# Redesigning a minibinder against a halobacterial output domain

A cysteine, the only one in the target sequence, lay on a β-strand at the site examined here, which also took in helices and loops. The target was a halobacterial output domain-containing protein from Halorussus, possibly a single domain of it, and the binder was a 77-residue miniprotein.

Target sequence: MNEDNTVQILATDPEDGTYRVTYSYPSDPPSIAVPLAIVEMTDSDVMDLRPLYEATEVDPDALDDLFRPTASGAVRECNVTFRYHGYEVTVKSYGRIVIRETVFQ

Starting binder: MNRRYFRLLAPGLTVTPPTDDLDFETLFMIAGVVRDPARGEFEITLSDEDDEDARRYIRYFRRYLRRRARRDDRRRR

Backbone model:
């Protein structure tokens, strides 16, 4: 029953610190999927996360619109990369998200 | 194959558009992803073979962003 899952972590690469995530696209928007992916990765409470509009330079409504299929059904194959809670998050087309640990100094 | 690229760069935000697609709607939607356009930088890489229309379009887009940022300044009280 996949319709109850908002995000799913498909693979990790411990050598890269990379998490490949999918969500229920296009029914669920990326602005919801990103925080939920971070919760799943870190075993934290979603209530402990700052919202995207506070913690990032991203407008969450515009992010959702960018990835929404067009009236003709075409999908914009954009990548949006930003930092969120110490991770580098890349939202990709077709319900894919790549999350990487940031190399820190 | 020669490609035109542009990116929106802001502190902690990068947007890469589809390759081979310099679409007005997509460009303005990408600009909307930056919540505060005054803090955004747009990195645009054009191939040597890009036409003058593409360059003109980019200048118009940058001008639009500056006007949007100035409007927000007028209401900074």

All structures were predicted, and every effect came from comparing modeled interfaces rather than from measurement. Each step altered the incumbent, meaning the best binder so far, and was judged against it. The starting design could not be placed on the target with confidence.

## Step 1: Position 35

Substituting R to F at position 35 yielded a binder predicted to grip the target less firmly. The loop exchanged a positive charge for an aromatic ring, but neither version docked reliably, so contacts offered no explanation. Arginine stayed.

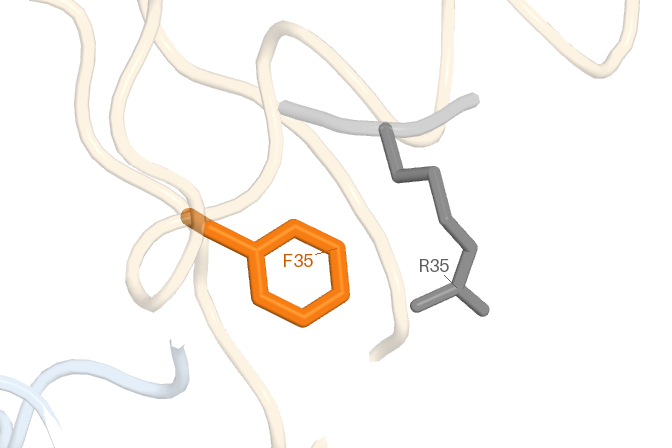
R to F at position 35, with the old binder laid onto the new pose, the old side chain gray and the new one orange; target residues, blue in close-ups, are too distant to appear. Here and below, any dashes link polar atoms that lie close in one sampled model; the text goes by what most predictions agree on, which may be fewer bonds.

## Step 2: Position 17

Under the substitution of P to V at position 17, the modeled interface became far stronger. A credible pose emerged, with valine in the binder's second strand resting against target C78. Proline lacks a backbone NH and fits poorly in sheets, whereas valine favors them, so the change probably helped this strand pair with the target's. This design became the incumbent.

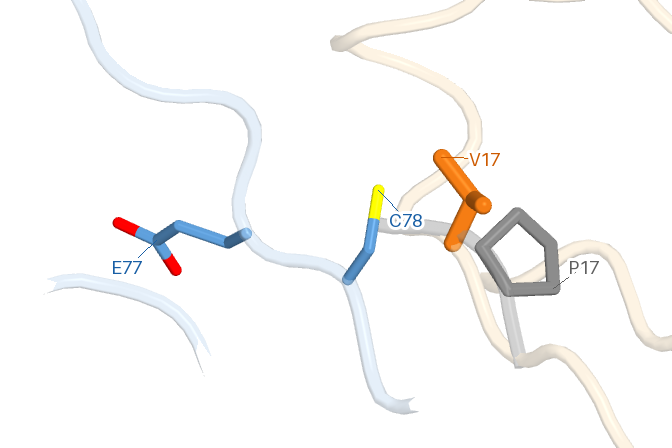
P to V at position 17, with target E77 and C78.

## Step 3: Position 12

With G to D at position 12, predicted affinity roughly held. The loop glycine had only grazed target E57, T81, F82 and R83, and aspartate grazed the same residues except E57. It formed no salt bridge with R83 and was not adopted.

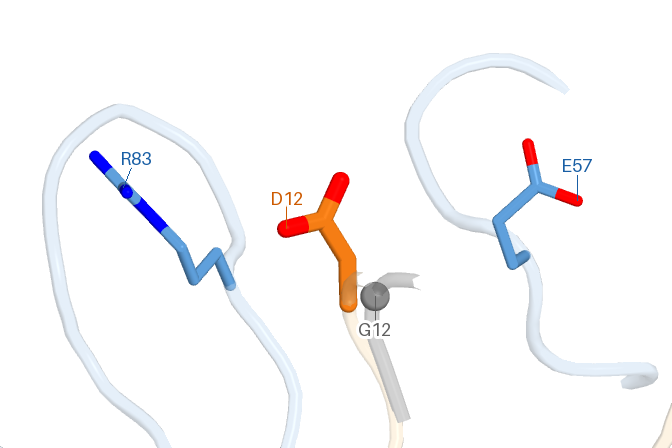
G to D at position 12, with target E57 and R83.

## Step 4: Position 3

Modeling suggested that, upon substitution of R to D at position 3, the binder retained its affinity. Reversing the charge in this loop removed a salt bridge to target E77 and left no lasting contact, so the bridge seemed to contribute little. The incumbent stood.

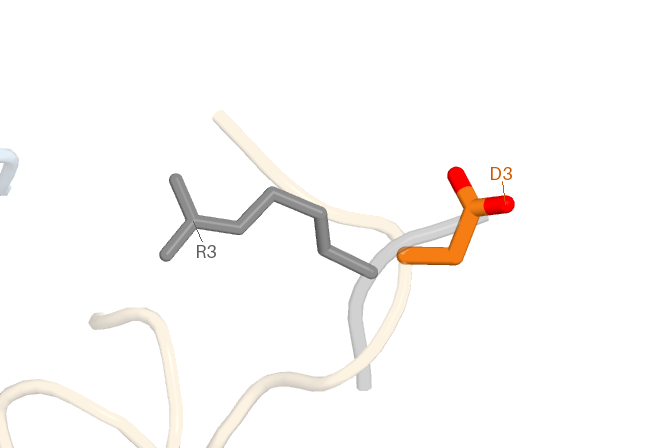
R to D at position 3, with the old binder laid onto the new pose and no target residue near enough to draw.

## Step 5: Positions 29 and 35

After M to I at position 29 and R to K at position 35, the binder was expected to bind more tightly. In the first helix, isoleucine kept methionine's contacts with target D65 and L66 but not R76. Lysine preserved arginine's interactions with target Y53 and E57, stopped leaning on D59, and added a hydrogen bond to the T56 backbone.

Elsewhere, binder L13 met target V58 and binder D21 met target R76, while binder V33 left target L66. Both substitutions were carried forward, although neither could be credited alone.

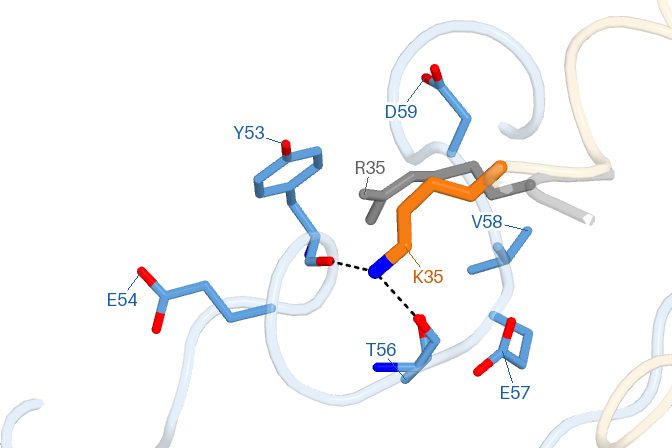
R to K at position 35, with target Y53, E54, T56, E57, V58 and D59.

## Step 6: Position 33

Predicted affinity following V to A at position 33 was about maintained. This first-helix residue kept its backbone hydrogen bond to target D59 but lost touch with A62. Binder I29 took up contact with A62, while binder K35 reached target V58 and lost its backbone bond to E57. These shifts may have balanced out, and valine remained.

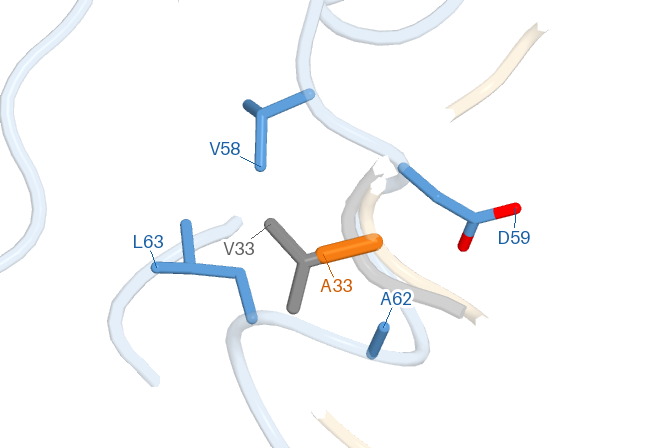
V to A at position 33, with target V58, D59, A62 and L63.

## Step 7: Position 15

Substituting V to T at position 15 gave a binder predicted to hold the target less firmly. Both residues sat against target V80 from the second strand. Threonine resembles valine in shape but replaces a methyl with a hydroxyl, which was probably ill suited to this nonpolar neighbor. Valine was kept.

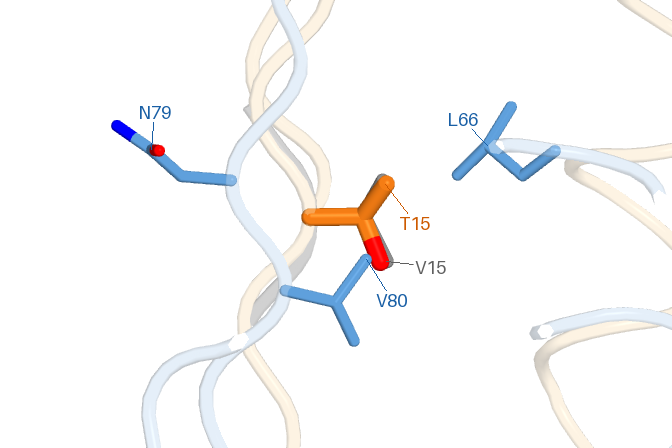
V to T at position 15, with target L66, N79 and V80.

## Step 8: Position 65

Under L to M at position 65, the computed interface became stronger. Neither side chain, in the binder's second helix, engaged the target consistently, so contacts did not explain the gain. The methionine variant became the incumbent.

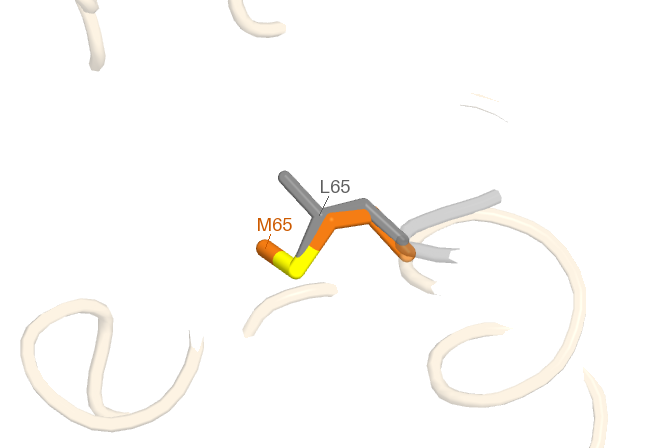
L to M at position 65, with no target residue near enough to draw.

## Step 9: Positions 26 and 39

As a result of T to Y at position 26 and R to N at position 39, predicted affinity decreased sharply. The binder no longer had a reliable pose. Threonine in the first helix had lain against target R76 and hydrogen-bonded to it, whereas the loop arginine had no stable partner on the target. The bulky tyrosine was thus the likelier cause, though it was never tested alone. Both were discarded.

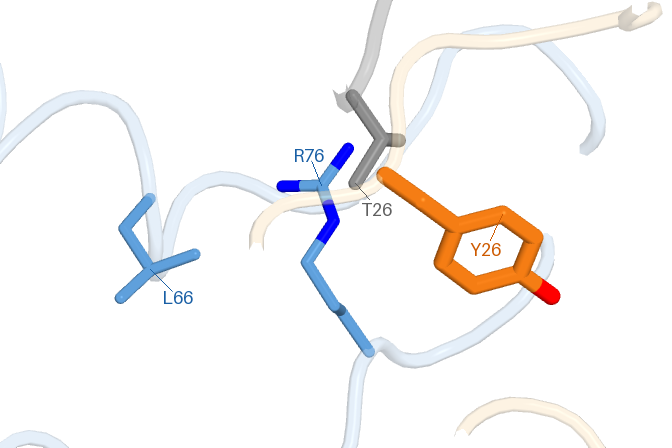
T to Y at position 26, with target L66 and R76.

## Step 10: Position 33

Modeling suggested that, upon a repeat of V to A at position 33, the binder gained affinity. Alanine gave up valine's contacts with target V58 and A62 but kept the backbone bond to D59. Binder I29 again reached target A62, and binder K35 settled against target E57 and V58 while losing its backbone bond to E57.

The smaller residue may have let its neighbors approach more closely. The incumbent now carried M65, but the contacts did not clearly show why the result differed from step 6. Alanine was adopted.

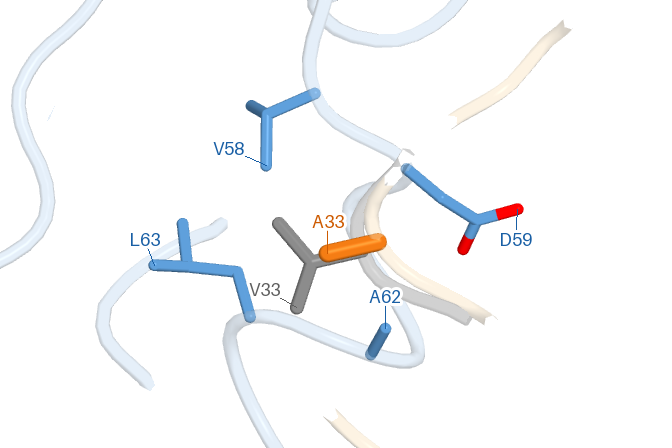
V to A at position 33 in the binder carrying M65, with target V58, D59, A62 and L63.

## Step 11: Position 33

After A to W at position 33, the binder was expected to bind far more loosely. Tryptophan pressed against target V58, A62, L63, L66 and V80, but the backbone bond to D59 disappeared. Binder D23 and E25 formed salt bridges with target R76, and binder T26 shifted its packing from R76 to L66. Binder L13 left target V58, and binder K35 lost its hydrogen bond to target Y53.

The large ring apparently forced the interface into a poorer arrangement despite the new contacts. Alanine stayed.

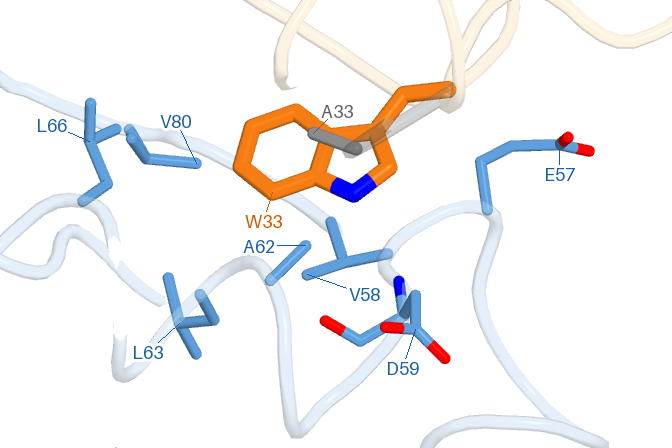
A to W at position 33, with target E57, V58, D59, A62, L63, L66 and V80.

## Step 12: Positions 13 and 15

Predicted affinity following L to T at position 13 and V to T at position 15 fell steeply. These second-strand residues had covered target V58 and V80, respectively, and with both made polar, no dependable pose remained. This agreed with step 7, although the share due to position 13 was unknown. The incumbent was unchanged.

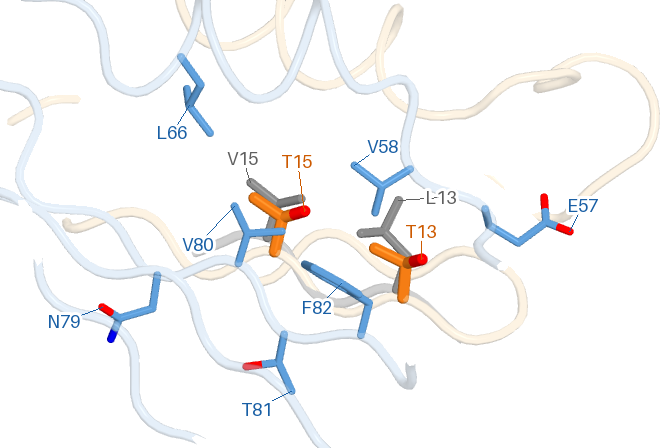
L to T at position 13 and V to T at position 15, with target residues including V58, L66, V80 and F82.

## Step 13: Position 15

Substituting V to I at position 15 produced a binder predicted to grip about as firmly. Isoleucine, also nonpolar and β-branched, preserved the contact with target V80. Its extra carbon brought no evident benefit, so valine remained.

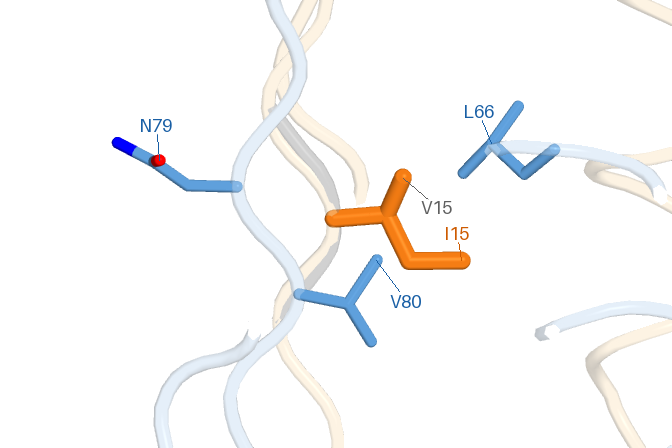
V to I at position 15, with target L66, N79 and V80.

## Step 14: Positions 15 and 33

Under V to A at position 15 and A to M at position 33, the modeled interface weakened. Alanine at 15 merely brushed target N79 and V80. Methionine reached target V58, A62, L63, L66 and V80 while keeping the D59 backbone bond, and binder D21 gained contact with target R76. Lost packing at 15, crowding at 33, or both could have been responsible. Neither substitution was kept.

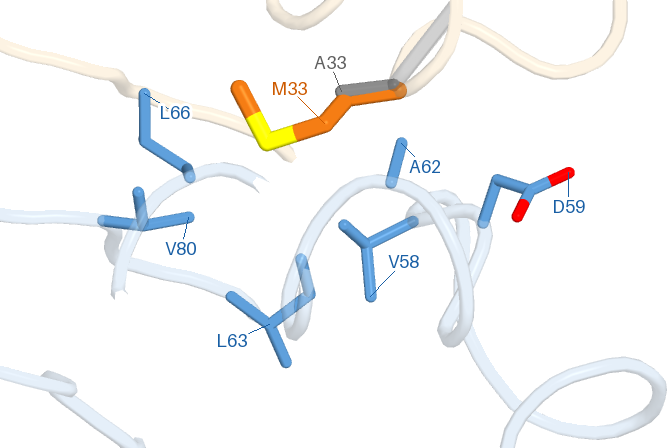
A to M at position 33, with target V58, D59, A62, L63, L66 and V80.

## Step 15: Position 3

With R to Q at position 3, computed affinity held about level. The salt bridge to target E77 dwindled to a glancing contact, while binder D21 came against target R76. As in step 4, the positive charge appeared dispensable, but the incumbent stood.

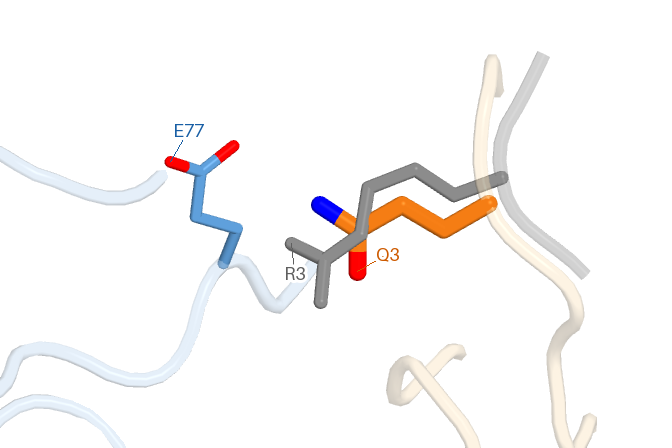
R to Q at position 3, with target E77.

## Step 16: Position 32

Modeling suggested that, upon substitution of G to M at position 32, the binder retained its affinity. Like glycine, methionine in the first helix only skimmed target D59 and A62, so its bulk found little use. A salt bridge appeared between binder R39 and target E57 without clear benefit, and glycine stayed.

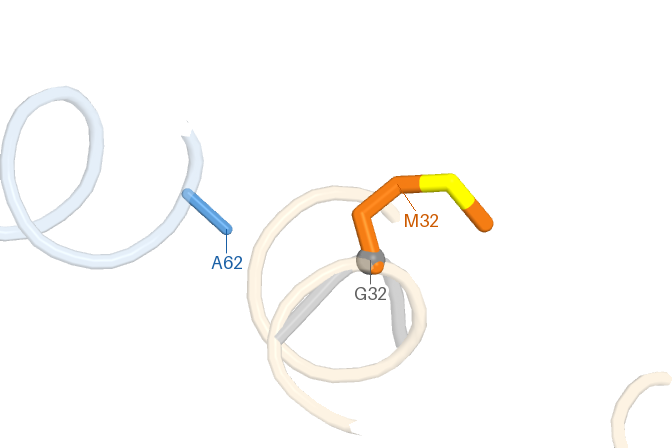
G to M at position 32, with target A62.

## What the predictions favored

The best design came from step 10 and carried V17, I29, A33, K35 and M65. It was predicted to bind far better than the starting design, with a confidently modeled interface.

Final binder: MNRRYFRLLAPGLTVTVPTDDLDFETLFIIAGAVKDPARGEFEITLSDEDDEDARRYIRYFRRYMRRRARRDDRRRR

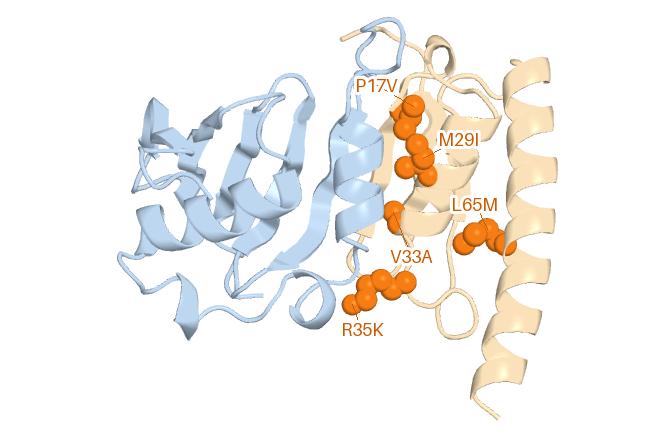
The final complex, with the target pale blue, the binder pale orange and side chains that differ from the start as orange spheres.

The predictions favored a binder strand paired with the target's, with the backbones of binder T14 and T16 bonded to target T81 and N79. Nonpolar side chains suited this strand: leucine at 13 against target V58, valine or isoleucine at 15 against V80, and valine at 17 against C78.

In the first helix, the preferred design had a small hydrogen-bonding threonine at 26 beside target R76, isoleucine at 29 against A62, D65 and L66, and alanine at 33, its backbone bonded to D59. Lysine at 35 lay along target Y53 and E57 to D59, bonding to the Y53 and T56 backbones. Methionine at 65 helped for reasons that remained unclear.

The substitutions tried at 3, 12 and 32 made little difference. The models argued against proline at 17, polar threonine at 15 and tryptophan at 33, and less certainly, from paired substitutions, against threonine at 13, alanine at 15, tyrosine at 26 and methionine at 33.